# Side-chain swaps in a minibinder against aspartate 1-decarboxylase

The chosen site on aspartate 1-decarboxylase from an Acidobacteriota bacterium posed a mixed chemical problem. Aliphatic and aromatic side chains lay among charged ones and exposed backbone groups, so a binder had to cover nonpolar surface without leaving polar atoms unpartnered. Nothing was assayed: all structures and all effects on binding were computed.

Target sequence: MRTLLHAVIENATVTHVGGSLALRVDAFVLRAAEILPFERVEVVNLTTGEHVQAWVEPAAEGSGEIRIHGGARMGDAIAILAFVHLHEGQTLEHRARFVKLDAENRVTSAT

Starting binder, 80 residues: MKLTREEVEERLEELGEEFREYLEENPGITKDEFREAAEEFFKKVKRLMALYGPTEEEEREIIFNQTDLVMKMRAKLGLN

Predicted complex (target, then binder):
């Protein structure tokens, strides 16, 4: 069994703070990253260095919403990482996705 | 209308069985179809959380447990 990086949203801008314990992410961004609704993610606050775990929930597609429960302020930059646990035979064809966002959280690259 | 801890656990088991049965009935499921099914499953889980009213620690535990189960099913189906 190996833990592999599945997807990275490289630089998202926090637009809202508080409310639900979920990390709420524009559904278009989740789809581009191939991250499922309710998937567990690691959030790295690139502004402060803080790390938290959350599950994702979809926000309105095209909204640019990135809402975190706490541990960040509006305007902070975060990275969102998803991991998978694969058996050895599955790892040979595994490829992580990397998604880049602009300042309005629109997808500019998905590789 | 509130659920007890025991009632929410029973209902979570029932939802999990329904999801597993759905996957068994759809062996050719695509990535997009799996995403839709998982989203519907979690909408039901969220509704149960609202009826139960867990502490923050309980909600994280419950949701992460369900997420881990769904992600294992995704991996088993080769849909990563």
């Amino acid at each position: 069994m190996r833990t592999l990086l599945h997807a990275v949203i490289e630089n998202a801008t926090v637009t809202h703070v508080g409310g639900s314990l979920a990390l709420r992410v524009d559904a278009f961004v989740l789809r581009a990253a191939e991250i499922l609704p309710f998937e567990r993610v690691e959030v790295v606050n690139l502004t402060t260095g803080e790390h938290v775990q959350a599950w994702v929930e979809p926000a309105a597609e095209g909204s640019g919403e990135i809402r975190i429960h706490g541990g960040a302020r509006m305007g902070d930059a975060i990275a969102i990482l998803a991991f998978v646990h694969l058996h050895e035979g599955q790892t040979l064809e595994h490829r992580a996705r990397f998604v880049k966002l602009d300042a309005e959280n629109r997808v500019t690259s998905a590789t | 209308m509130k659920l007890t801890r025991e009632e929410v656990e029973e209902r979570l088991e029932e939802l999990g069985e329904e999801f597993r049965e759905y996957l068994e009935e759809n062996p050719g499921i695509t990535k997009d179809e799996f995403r839709e099914a998982a989203e519907e499953f979690f909408k039901k889980v969220k509704r149960l959380m609202a009826l139960y009213g867990p502490t923050e620690e309980e909600e994280r535990e419950i949701i992460f447990n369900q997420t881990d189960l769904v992600m294992k099913m995704r991996a088993k189906l080769g849909l990563n």

The binder met the target mainly through helices 2 and 3. Each design was made from, and compared with, the best so far, called the current lead.

## K31H and K46H

K31H with K46H appeared highly detrimental to predicted binding. In helix 2, K31 had formed a salt bridge with target E34, and K46 another with target E57. H31 found no steady partner, while H46 stayed against target F38 and hydrogen-bonded to E57. Histidine is shorter and mostly neutral, so lost charge pairing was a plausible cause.

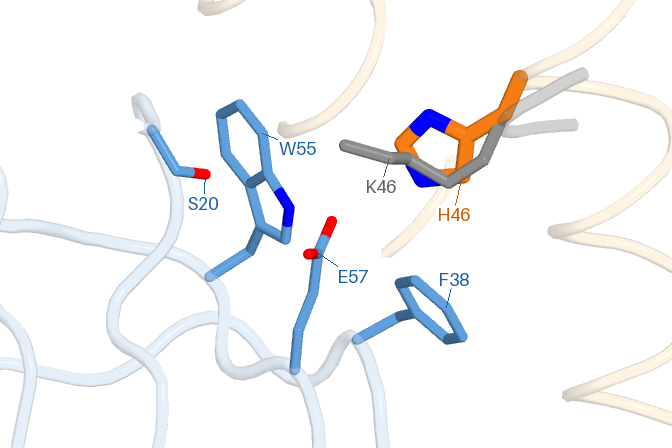
K46H with target F38, W55 and E57; close-ups show the old side chain in gray, the new in orange and target residues in blue. Each close-up shows one of several predicted models, with close polar atoms joined by dashes; the text goes by what most predictions agree on, which may be fewer bonds.

## F64M and M71K

Against the current lead, F64M with M71K was predicted to leave a much poorer binder. In helix 3, F64 had lain across target R40, Q53, A54 and W55; methionine no longer reached Q53. K71 hydrogen-bonded to the target F83 backbone but gave up methionine's contact with target L36. Either the missing ring or the new charge could have been responsible.

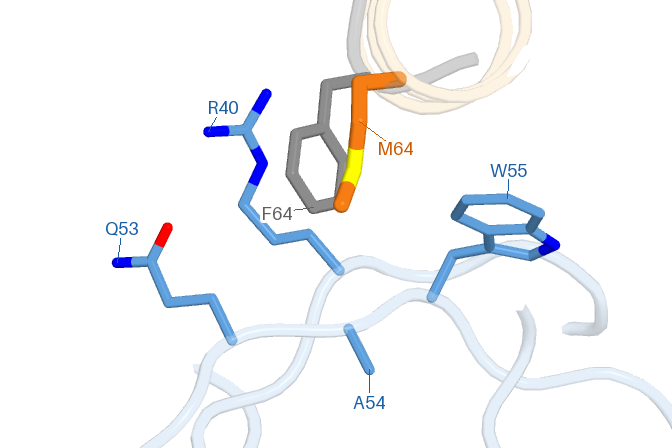
F64M with target R40, Q53, A54 and W55.

## D68E and R74V

Computed for D68E with R74V: far weaker binding. These helix 3 residues had formed salt bridges, D68 with target R40 and R74 with target E39. Glutamate lengthens the first side chain and valine removes the second's charge, but the variant could not be placed reliably on the target, leaving its contacts unknown.

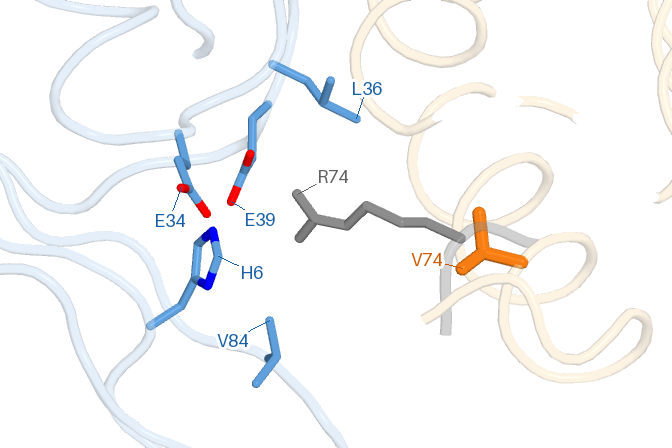
R74V, laid onto the earlier design's pose, with target H6, E34, L36 and E39.

## E39L and R60M

In the presence of E39L and R60M, predicted binding was enhanced. In helix 2, L39 kept the contact with target P37 and added P58. In helix 3, M60 kept target L21 and added W55. Both replaced a charge beside largely nonpolar surface, which may have made burial cheaper. The pair was carried into the current lead.

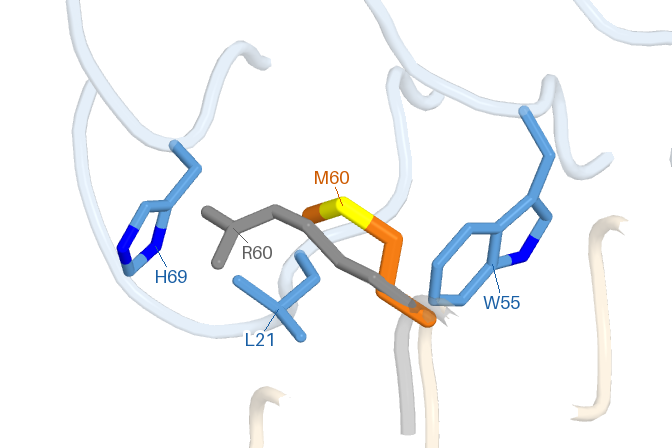
R60M with target L21, W55 and H69.

## V8L, R35W and K44E

V8L, R35W and K44E together appeared beneficial to modelled binding. Positions 8 and 44 had no steady target contact before or after. W35, in helix 2, retained arginine's contacts with target R31, L36 and P37 and its hydrogen bond to the I35 backbone, while extending to L30 and P58. Binder E36 also gained a salt bridge with target R31. The broad indole was the likeliest contributor, though it was not isolated. All three swaps were kept.

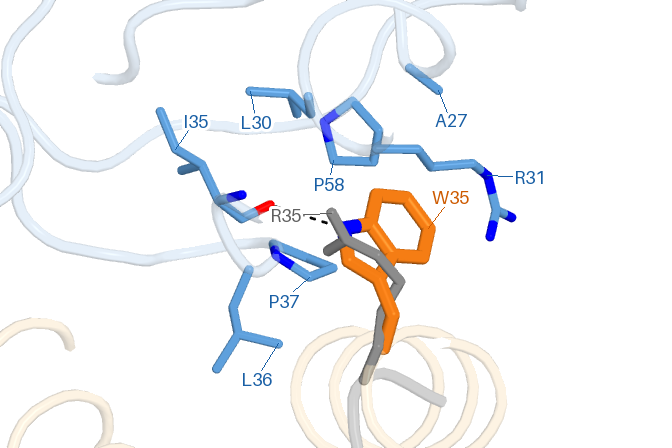
R35W with target L30, R31, I35, L36, P37 and P58.

## T67S

T67S was predicted to make the current lead a better binder. In helix 3, threonine had hydrogen-bonded to the target F38 backbone and rested against target E39. Serine gave up that packing but bonded to the backbones of both F38 and R40, perhaps because losing the methyl let its hydroxyl settle closer. Binder N80 also gained a hydrogen bond to target H94. The swap was retained.

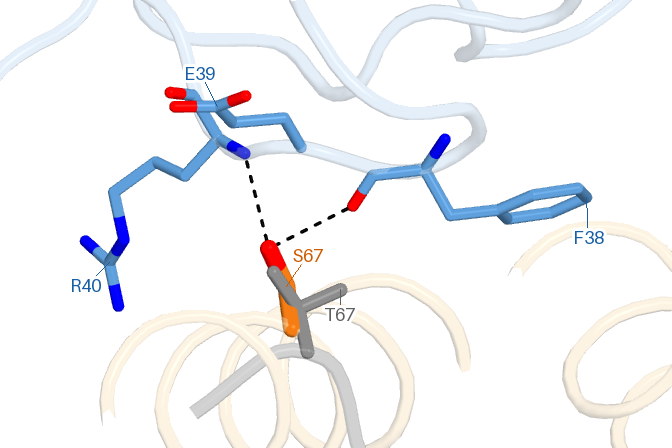
T67S with target F38, E39 and R40.

## F34K

Computed for F34K: much weaker binding. F34, in helix 2, had rested on target L36, whereas lysine made no steady target contact. Nearby contacts shifted, with binder L39 leaving target P37 and binder K46 leaving target F38. The ring probably both covered the leucine and helped seat the helix.

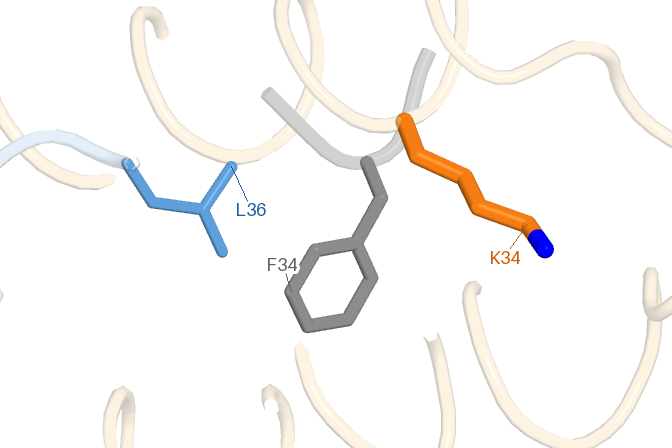
F34K with target L36.

## K46Q and N80V

With K46Q and N80V, predicted binding was essentially unaffected. Q46 stayed on target F38 and exchanged the salt bridge with E57 for a hydrogen bond. At the binder's C terminus, V80 kept target V84, lost H94, and gained L86 and a backbone hydrogen bond to R97. Barring compensation, the charge at 46 seemed dispensable. Neither swap was adopted.

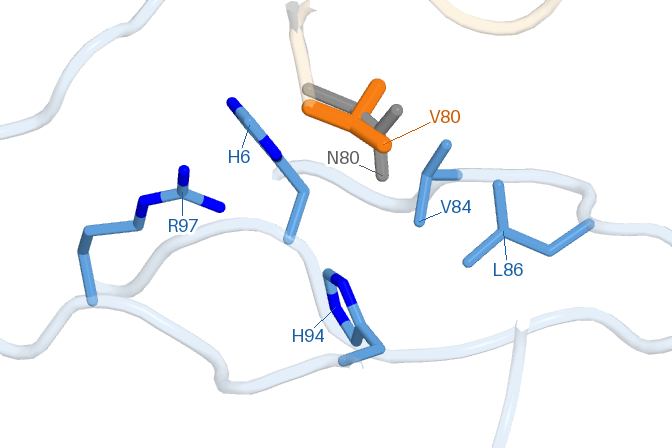
N80V with target V84, L86, H94 and R97.

## F34W and E36L

F34W with E36L appeared detrimental to computed binding. W34 still touched target L36, but leucine at binder position 36 lost the salt bridge to target R31 and found no replacement. Binder R74 also left target H6 and L36. The larger ring may have displaced its neighbours, though the two swaps' effects were not separated.

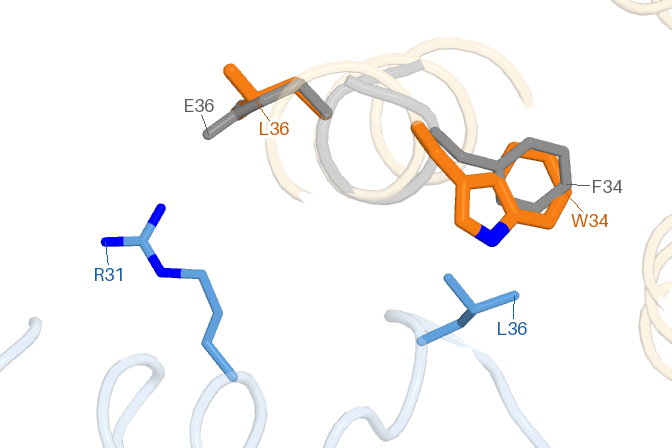
F34W and E36L with target R31 and L36.

## S67Y

Relative to the current lead, S67Y was predicted to give a far poorer binder. Tyrosine lay against target E39 and made neither of serine's backbone hydrogen bonds. Binder M71 lost target E39, and binder R74 lost target H6. A bulky ring probably could not fit where helix 3 approached the target strand.

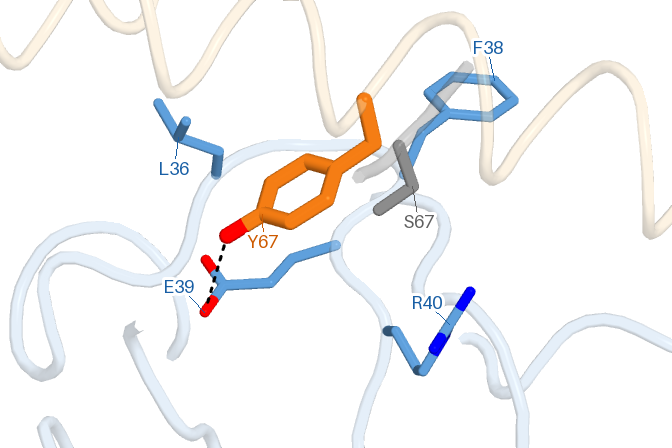
S67Y with target L36, F38, E39 and R40.

## F42M and I63V

Computed for F42M with I63V: essentially unaltered binding. F42, in helix 2, had touched only target F38; flexible methionine also reached P37, E57 and P58. V63, in helix 3, kept isoleucine's contacts with target F38 and W55. Other nonpolar side chains thus seemed acceptable here, but the wider reach brought no net gain, and the current lead stood.

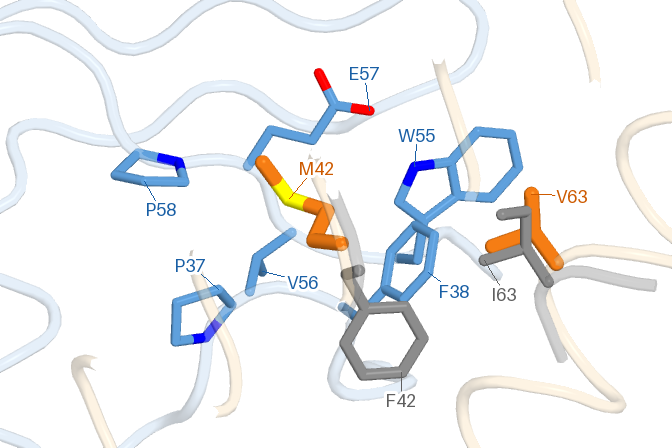
F42M and I63V with target P37, F38, W55, E57 and P58.

## F41Y and S67P

In the presence of F41Y and S67P, modelled binding was greatly diminished. Position 41 made no steady target contact with either ring. P67 only grazed target F38 and lost both of serine's hydrogen bonds. Proline lacks a hydroxyl and tends to distort helices, making it the likelier cause.

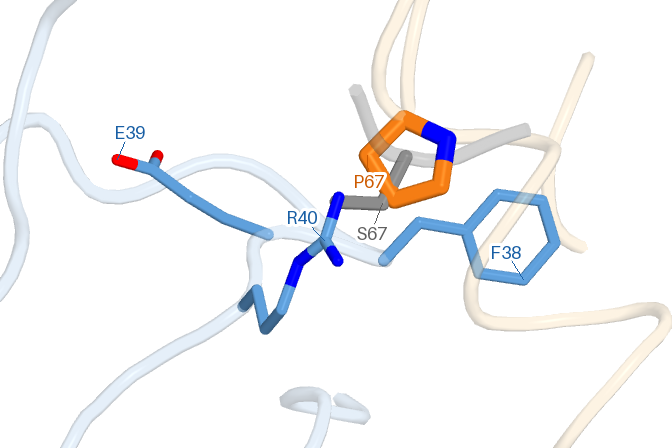
S67P with target F38, E39 and R40.

## F34V

F34V appeared detrimental to predicted binding, though less so than F34K. Valine preserved contact with target L36, while binder R74 lost its hydrogen bond to the target E34 backbone. Nonpolar character alone seemed insufficient; the variants at 34 suggested a preference for phenylalanine's size and shape.

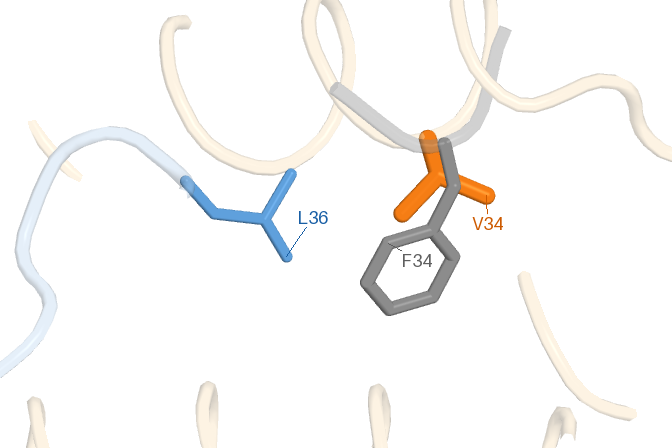
F34V with target L36.

## F64D

Against the current lead, F64D was predicted to leave a poorer binder. Aspartate formed a salt bridge with target R40 but abandoned Q53, A54 and W55, and binder S67 lost its bond to the R40 backbone. An exposed ion pair apparently could not replace the surface covered by the ring.

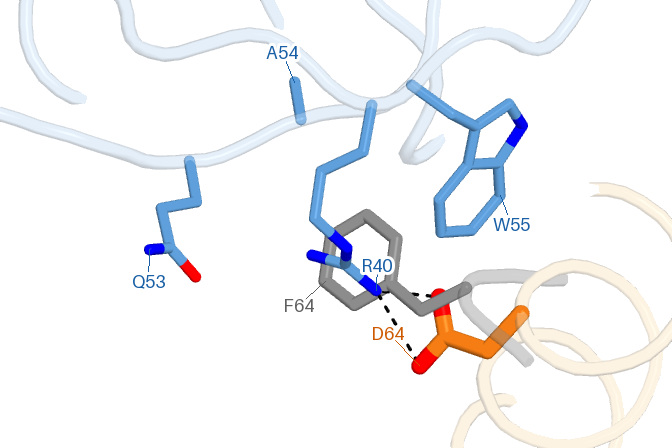
F64D with target R40, Q53, A54 and W55.

## W35F, E36D and L39E

Computed for W35F, E36D and L39E together: far weaker binding. F35 kept most of tryptophan's packing but lost target P58 and the hydrogen bond to the target I35 backbone. D36 still paired with target R31, and binder E39 still touched target P37 and P58. The smaller ring was a plausible cause, but these modest changes did not fully explain so large a drop.

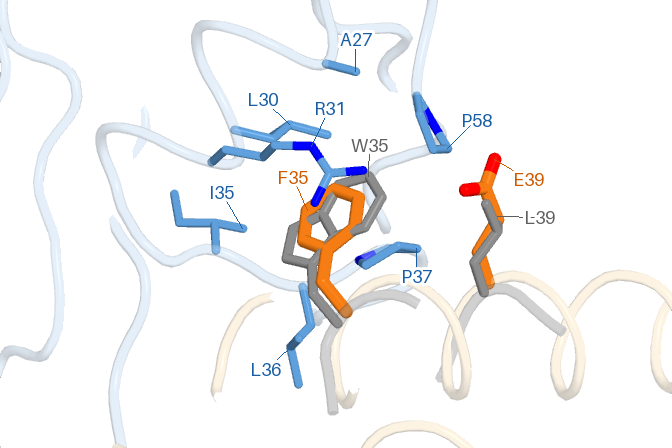
W35F and L39E with target L30, R31, I35, L36, P37 and P58.

## R74Q

With R74Q, computed binding appeared unaffected. Arginine had engaged target H6, the E34 backbone, L36 and E39, whereas glutamine kept only L36. These polar contacts may have barely repaid the cost of shedding water. The current lead kept R74.

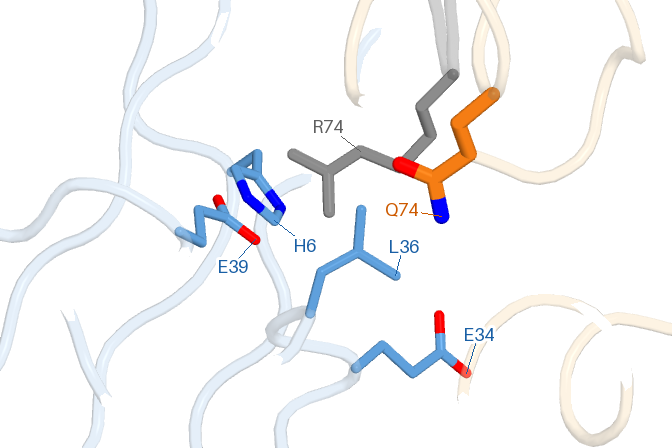
R74Q with target H6, E34, L36 and E39.

## I63L, D68P and R74L

I63L, D68P and R74L together appeared severely detrimental to modelled binding. L63 kept target F38 but lost W55, P68 lost the salt bridge to target R40, and L74 retained only target L36. Since R74Q had shed the same contacts harmlessly, suspicion fell chiefly on position 68, where proline could also disturb helix 3.

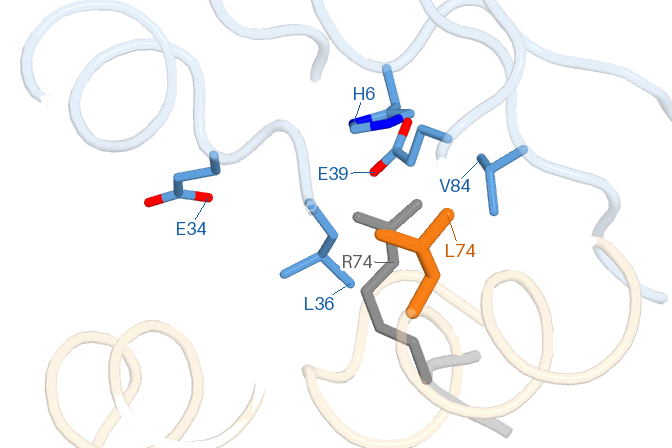
R74L with target H6, E34, L36 and E39.

## L39E

L39E was predicted to leave the current lead about as good a binder, and was not adopted. The restored glutamate touched target P37 but not P58. Binder W35 lost target P58 and its hydrogen bond to I35, and binder E36 lost target R31, so none of these contacts seemed essential. The result suggested that R60M had supplied the earlier gain, and that L39E alone had not caused the drop seen with W35F and E36D.

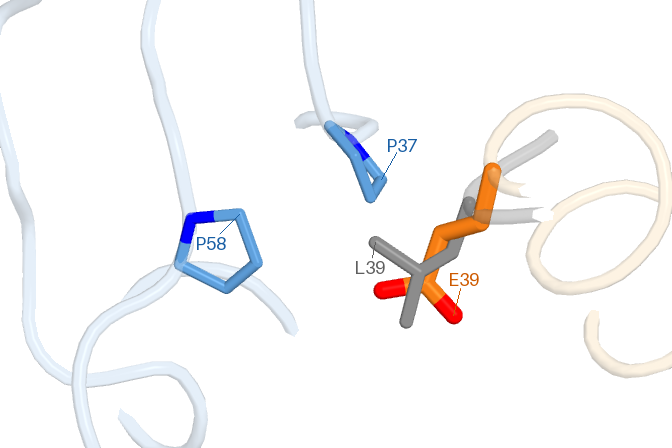
L39E with target P37 and P58.

## L39E and A75E

Computed for L39E with A75E: essentially unaltered binding. Binder E39 again touched only target P37. In helix 3, A75 had merely brushed target V84, L86 and Q90; glutamate lay against V84 and L86 and hydrogen-bonded to the H85 backbone, while its own backbone bonded to Q90. These peripheral contacts offered no evident benefit, and neither swap was kept.

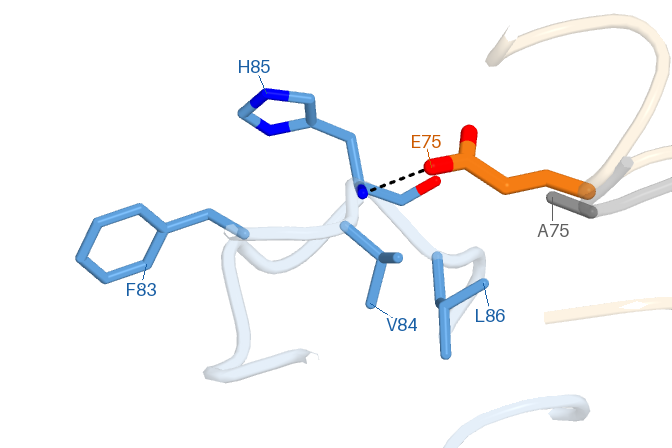
A75E with target F83, V84, H85 and L86.

## The resulting binder

The best design carried V8L, R35W, E39L, K44E, R60M and T67S. It was predicted to bind far better than the start, with a confidently modelled interface.

Final sequence: MKLTREELEERLEELGEEFREYLEENPGITKDEFWEAALEFFKEVKRLMALYGPTEEEEMEIIFNQSDLVMKMRAKLGLN

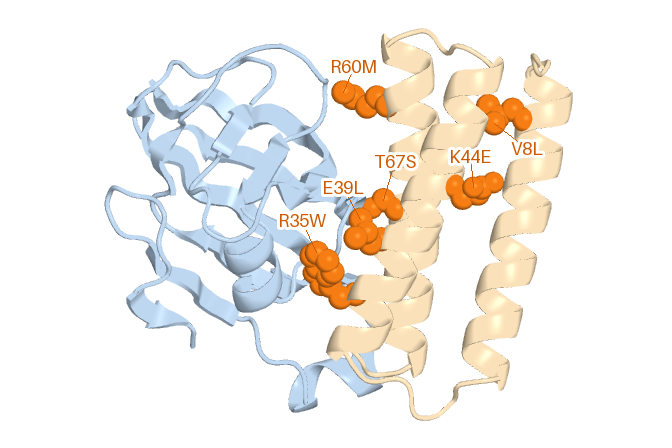
The final complex, with the target pale blue, the binder pale orange and side chains differing from the start as orange spheres.

## What the target wants from a binder

The predictions favored broad nonpolar coverage around a small polar contact. In helix 2, this meant phenylalanine at 34 against target L36 and, on evidence from combined swaps, tryptophan at 35 across target L30, R31, L36 and P37. In helix 3, it meant phenylalanine at 64 over target R40 and W55, probably methionine at 60 beside target L21 and W55, and serine at 67 bonding to the target F38 and R40 backbones.

Binder K31, D68 and M71 seemed worth preserving, although each was changed only alongside other residues. Binder positions 39, 42, 46, 63, 74, 75 and 80 each tolerated an alternative. The predictions argued against charge at 34 or 64, a small side chain at 34, bulk at 67, and proline within helix 3.